Side-chain replacements in a minibinder against a Brevibacterium polyketide cyclase family protein

The target was a Brevibacterium protein of the polyketide cyclase / dehydrase and lipid transport family. Its site was largely helical, with contributions from strands and loops.

The target sequence: MTEPTPDSSAPTDGGKVPAEATTASDGAVFDTIDPALKVVSIEIEVAASASEIFELVADPARQPEWDGNDNLGTAAAGQRPTGVGTSFITTLTKGVDRENHIVDFEEGRLIAWKPSEVGGEPFGQKWTWEVTATGDRSSLVRHTYDWTELRDLQRLPRAQSTKSENLLASVERLKALAER

The starting minibinder, 71 residues long: GEYTLANPLKVKSLEEAAEVLAALIRAANGEDGDDNESDEDVKELKEEFIASFSPEDLEYIFYLVKKLENQ

Here is the predicted structure of the unmutated complex.
Amino acid sequence: MTEPTPDSSAPTDGGKVPAEATTASDGAVFDTIDPALKVVSIEIEVAASASEIFELVADPARQPEWDGNDNLGTAAAGQRPTGVGTSFITTLTKGVDRENHIVDFEEGRLIAWKPSEVGGEPFGQKWTWEVTATGDRSSLVRHTYDWTELRDLQRLPRAQSTKSENLLASVERLKALAER
Amino acid sequence: GEYTLANPLKVKSLEEAAEVLAALIRAANGEDGDDNESDEDVKELKEEFIASFSPEDLEYIFYLVKKLENQ
Repeated sequence: MTEPTPDSSAPTDGGKVPAEATTASDGAVFDTIDPALKVVSIEIEVAASASEIFELVADPARQPEWDGNDNLGTAAAGQRPTGVGTSFITTLTKGVDRENHIVDFEEGRLIAWKPSEVGGEPFGQKWTWEVTATGDRSSLVRHTYDWTELRDLQRLPRAQSTKSENLLASVERLKALAER
Repeated sequence: GEYTLANPLKVKSLEEAAEVLAALIRAANGEDGDDNESDEDVKELKEEFIASFSPEDLEYIFYLVKKLENQ
């Protein structure tokens, strides 16, 4: 009678039995990251009307003019969204296409989108622009990157490395563009 | 800057470590198709992640990474 000792398979004999060894990866590493670190936001005053600023951020063809991270290469004209549930395609500087699903939209004030592969489901990151008029030619602009819903390990390194300095680089270029 | 990393990555198994490391390697090499301006931050994250393992565990992790790359 060969026994593998049945006790060697019992839970009590293996305090080191890795539960993760019996299941596929479920993205547990994401659960170890403080949720506050998954939301990065920057605000800046811009000496332009809210409508002027909103058009610069909302029209995908204009995004390469203010992108401060050498990432947004081009987007075809005619893709400016008018509401939630539509998407636009950008071609990144490395030649990869991204589809961006509009998830929040208020004309002149708010736009947010979630990137995906073309034809795919959102990865889980969310980019938001908010423009609040503070005067006829002054506005408060808030830009937010939120990756609290991200579970895709392939996207984790870029998400974690995206900091307020990256958002500021774009917001400062937007300010310079809008204030011309 | 004043701060390079906000939070160390924690994994539940050496198999998960290999998946994370494979993703870090692709991103650090610019092979993930995303933002170029964060490559140095990704390289630093990769190096810190590697440094958190014993040499014995790291040898096994790299073996697993190589298997993932050959699939």

On the target, a helical stretch from L153 to S161 faced the binder's first two helices. The binder loop between those helices lay near target K94, V96 and R98, while the binder's opening loop reached target V29, T32, I33 and L37. All the structures and changes in binding described here were computed, and none was measured. Each variant was made from the incumbent, the best design up to that point.

The first replacement, R26->M in the binder's first helix, was predicted to be harmful. Arginine had formed a hydrogen bond with target Q154, which methionine is poorly equipped to replace. That may explain the loss, though the variant could not be placed reliably on the target.

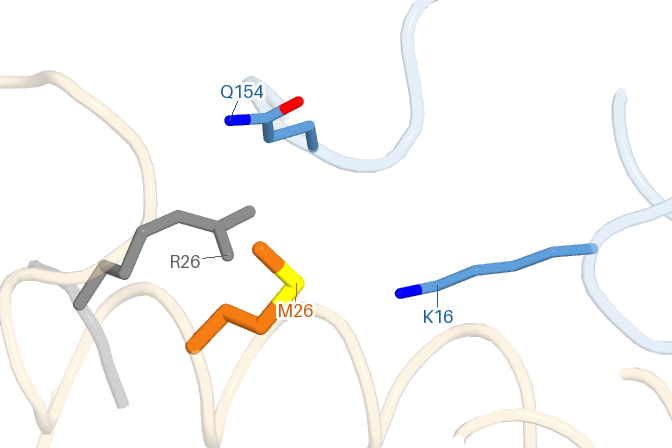
R26->M is shown with the old side chain in gray, the new one in orange, and target K16 and Q154 in blue. Throughout, dashed lines are the polar contacts of just the one model drawn; the description keeps to bonds found in a majority of the models.

In the same helix, E19->L gave a predicted loss. Glutamate had rested against target L153, a neighbor that might seem to suit leucine. The variant's binding position was uncertain, and the old contact alone did not explain the result.

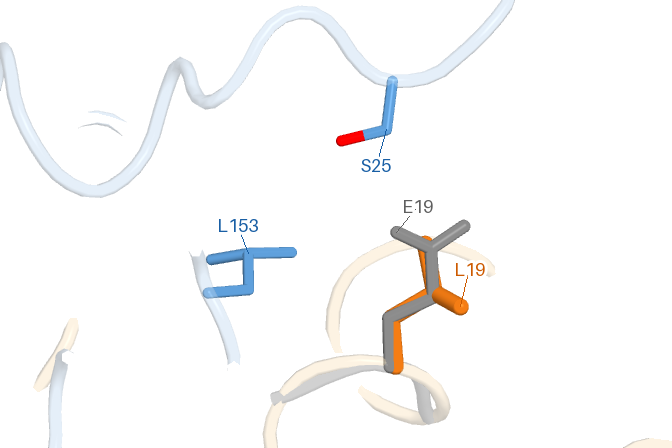
E19->L is laid onto the earlier design's pose, beside target S25 and L153.

S13->K, in the loop before that helix, was predicted to be harmful. Serine had no lasting contact with the target, and the lysine variant yielded no dependable complex, so the cause remained open.

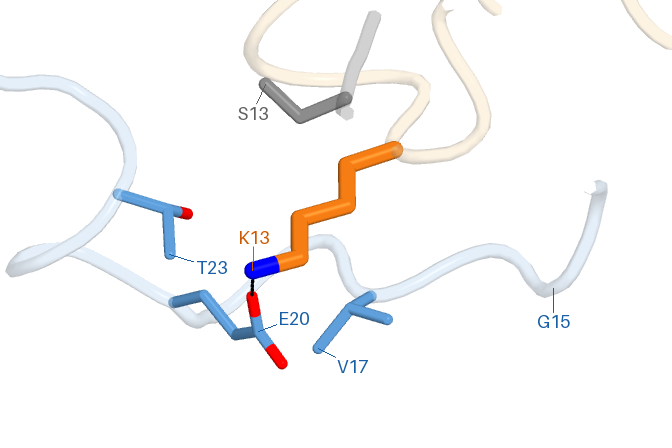
S13->K appears with target G15, V17, E20 and T23.

At the same position, S13->A brought a predicted loss, again without a trustworthy placement. Since both a long and a small side chain fared worse, serine may have served the binder's own fold, perhaps by capping the start of the helix.

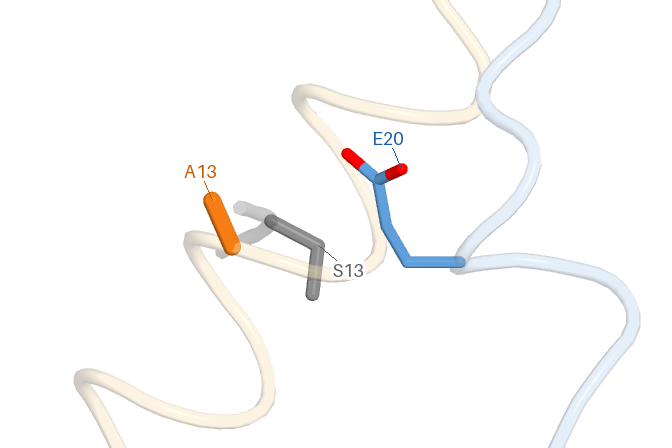
S13->A is overlaid on the earlier design's pose near target E20.

Moving to the binder's second helix, V42->T was predicted to be harmful. Valine had sat against target P157. Threonine has a similar shape but trades a methyl for a hydroxyl, plausibly a poorer partner for a nonpolar proline ring. Its own contacts could not be established.

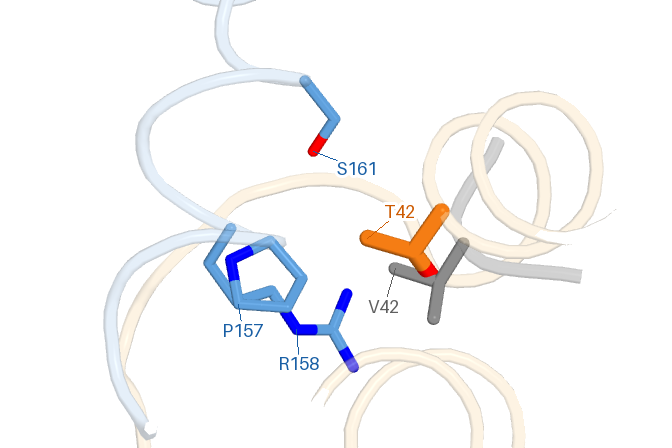
V42->T is drawn with target P157, R158 and S161.

For G33->F, in the loop between the helices, the prediction was a loss. Glycine had only grazed target L92, K94, V96 and R98. A bulky, uncharged ring may have fitted badly among these partly basic neighbors, but the modelled complex was too uncertain to tell.

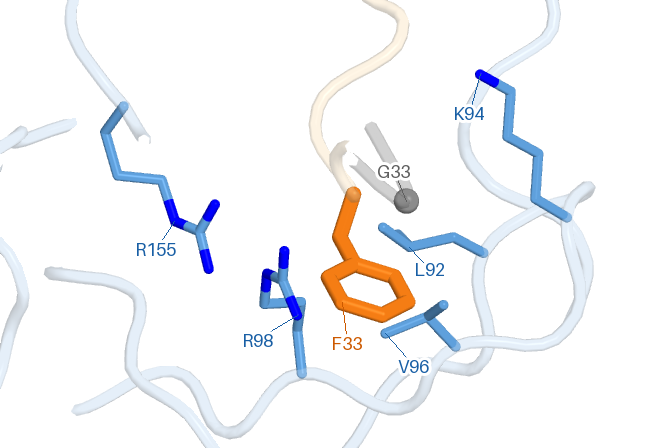
G33->F is laid onto the earlier design's pose among target L92, K94, V96, R98 and R155.

V42->S came out as a predicted loss, leaving the starting design as the incumbent. No reliable arrangement emerged for this variant. Taken together, serine and threonine suggested that the contact with target P157 called for a nonpolar side chain.

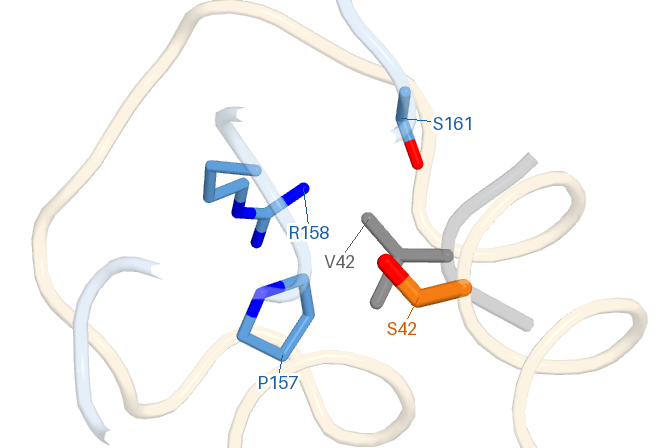
V42->S is shown beside target P157, R158 and S161.

The replacement G33->D produced a large predicted gain and became the incumbent. Where glycine had hardly engaged, aspartate lay against target V96, formed salt bridges with target R98 and R155, and made a backbone hydrogen bond to R98. The binder also shifted: its E16 met target A28 and its D32 gained a backbone hydrogen bond to target K94, while its S38 lost a hydrogen bond to target R158. Given the phenylalanine result, the benefit probably came from putting a compact negative charge beside the arginines, more than from filling space.

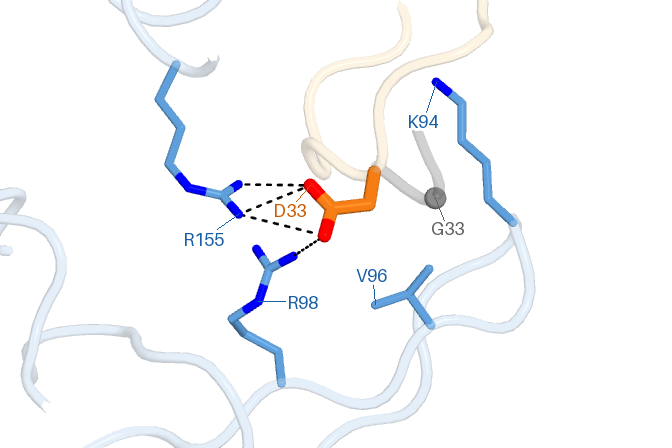
G33->D appears with target K94, V96, R98 and R155.

On that new incumbent, D33->Q was predicted to be very harmful. Glutamine is longer and neutral, so it could not reproduce the salt bridges to target R98 and R155. Although its position was unresolved, the result supported the view that polarity alone was not enough here.

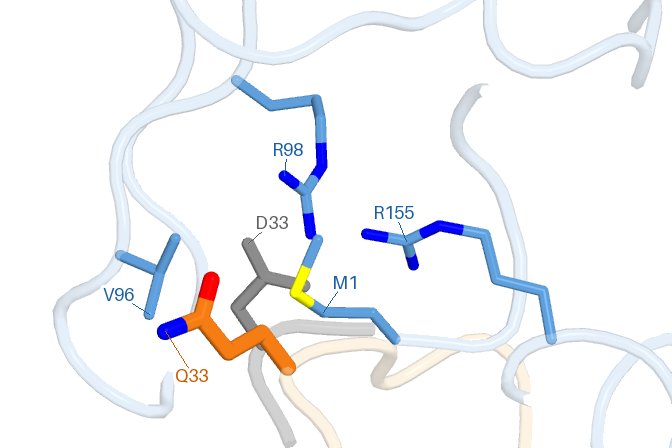
D33->Q is drawn with target M1, V96, R98 and R155.

Next door, D32->G caused a large predicted loss. Aspartate had formed salt bridges with target K94 and R158, along with its backbone hydrogen bond to K94, whereas glycine merely brushed that lysine. The binder moved, and its E16 no longer rested on target A28 and V29. Both the missing charge and a more flexible loop could have contributed.

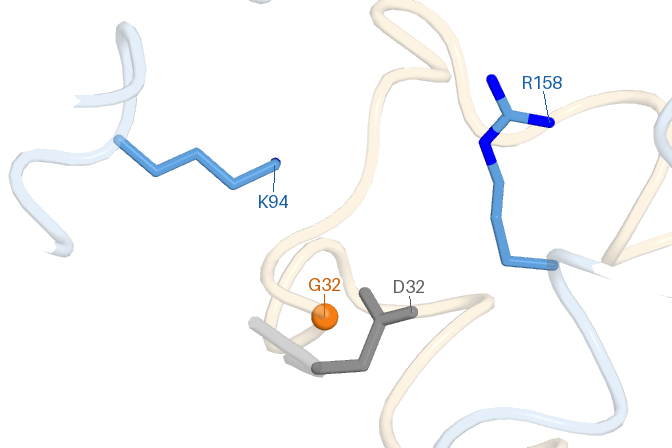
D32->G is shown with target K94 and R158.

Back in the first helix, E19->P was predicted to be strongly harmful. In the incumbent, glutamate hydrogen-bonded to target S25 and lay against both S25 and L153. The variant had no credible placement, but proline, like leucine earlier, removed the polar side chain, and it may also have distorted the helix.

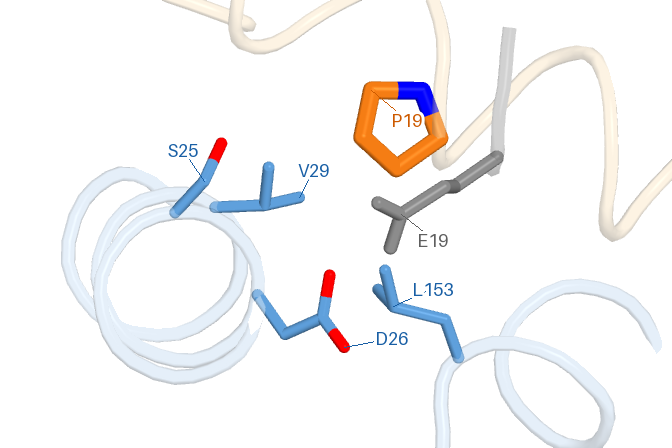
E19->P appears near target S25, D26, V29 and L153.

In the opening loop, N7->L was predicted to be harmless but offered no advantage, and it was not kept. Asparagine had lacked a consistent partner, while leucine reached target Q160 in a shifted complex. Binder P8, A23 and D32 gained packing against target L37, L153 and R158, respectively. However, binder E16 lost its packing on target A28 and its hydrogen bonds to the backbone of A28 and V29, so the changes may have cancelled out.

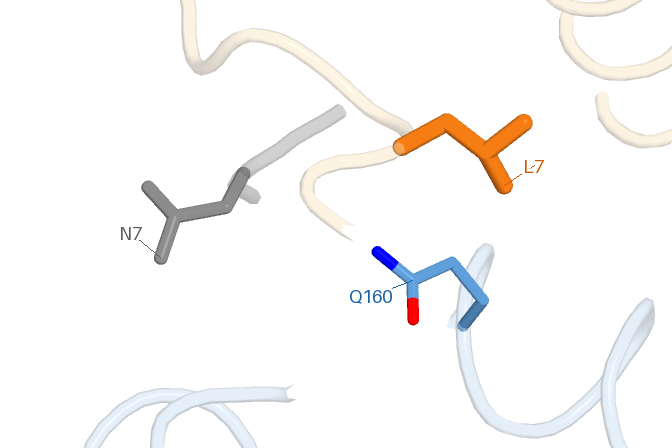
N7->L is shown by target Q160, with the old binder laid onto the new pose.

R26->K left predicted binding about the same, and arginine stayed. The binder shifted, and the hydrogen bond to target Q154 gave way to a glancing contact. Since lysine was tolerated where methionine, on the starting design, was not, a positive or polar tip may have mattered more than that particular bond.

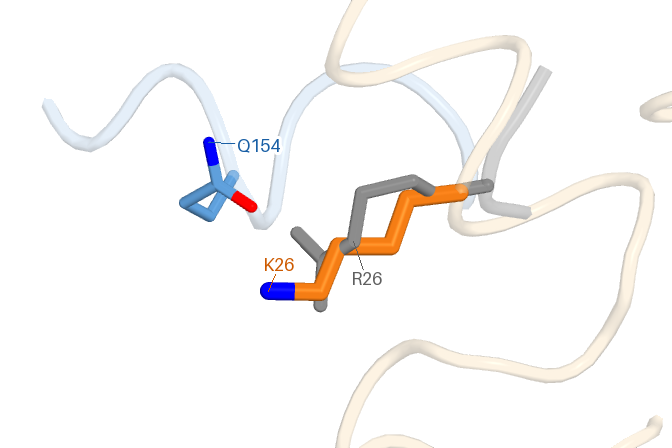
R26->K is drawn beside target Q154.

With L24->Y, also in the first helix, came a predicted gain, and this variant became the incumbent, retaining D33. Tyrosine preserved leucine's packing against target P157 and added a hydrogen bond to target Q160. It probably suited this spot by offering a ring to the proline and a hydroxyl to the nearby amide. Binder A23 also picked up target L153, and binder L45 picked up target S161, although binder E16 lost its contacts with target A28 and its hydrogen bond to the V29 backbone.

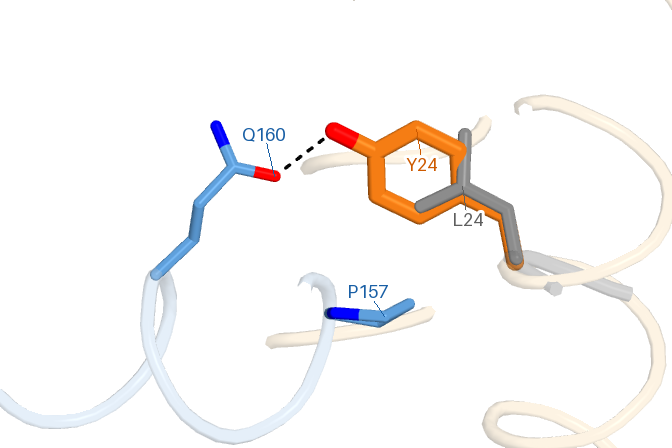
L24->Y appears with target P157 and Q160.

In the loop between the helices, E37->Q was predicted to be neutral and was not carried forward. Both side chains leaned on target N69, suggesting that this contact did not need a charge. Elsewhere, binder E16 met target A24, binder E19 hydrogen-bonded to the backbone of target S25, and binder D35 made a backbone hydrogen bond to target R158. A close approach of like charges between binder D41 and target E165 also disappeared. The contacts did not explain why these changes brought no net benefit.

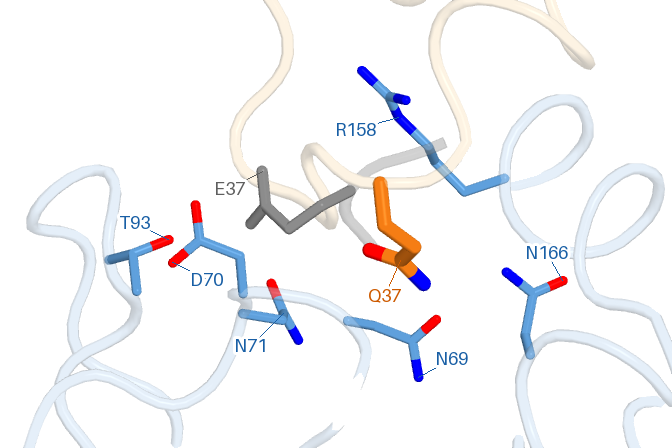
E37->Q is shown among target N69, D70, N71, T93, R158 and N166.

S38->H made no appreciable difference to predicted binding, so the incumbent stood. Serine by then only skimmed target R158, and histidine found no regular partner, so there was probably little to lose. The changes at binder E19, D35 and D41 seen in the preceding variant recurred, again without benefit.

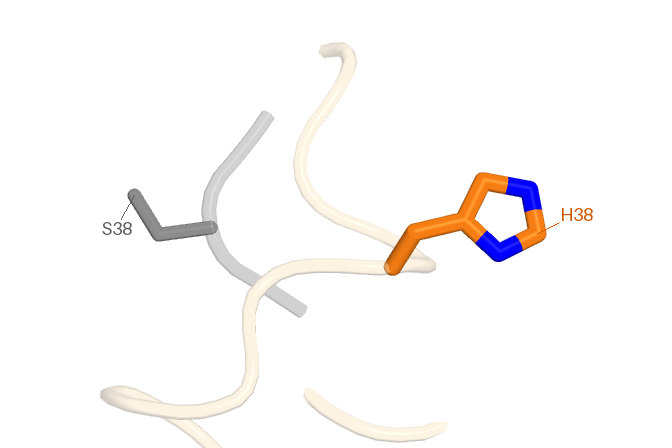
S38->H is shown with the old binder laid onto the new pose and no target residue near enough to draw.

The best design overall was G33->D + L24->Y, a large predicted gain over the start, with a confidently modelled interface.

Its sequence: GEYTLANPLKVKSLEEAAEVLAAYIRAANGEDDDDNESDEDVKELKEEFIASFSPEDLEYIFYLVKKLENQ

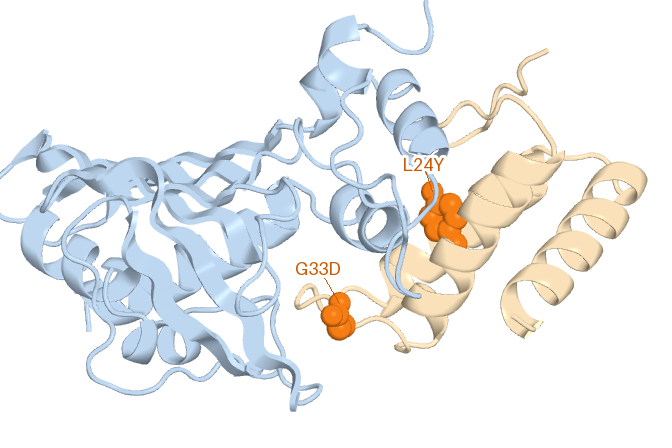
The whole final complex shows the target in pale blue, the binder in pale orange, and the side chains from G33->D + L24->Y as orange spheres.

Above all, the predictions favored an acidic binder loop against the target's basic residues. Aspartate at binder position 32 paired with target K94 and R158, and aspartate at 33 with target R98 and R155. Binder D34 and D39 added salt bridges to target R155 and R158, respectively, though neither was varied.

Around target P157, the predictions favored nonpolar surfaces, with valine at binder position 42 and tyrosine at 24, which also reached target Q160. Binder A23 and A27 completed that patch, and binder L9 lay against target V29, I33 and L156, but these binder positions went untested. Arginine or lysine suited binder position 26, while glutamate at 19 and serine at 13 outperformed the alternatives tried. Binder positions 7, 37 and 38 each tolerated a replacement without gain.

The binder changes to avoid, by these predictions, were removing the negative charge at 32 or 33, putting a small polar residue at 42, using methionine at 26, swapping serine 13 for lysine or alanine, and placing leucine or especially proline at 19.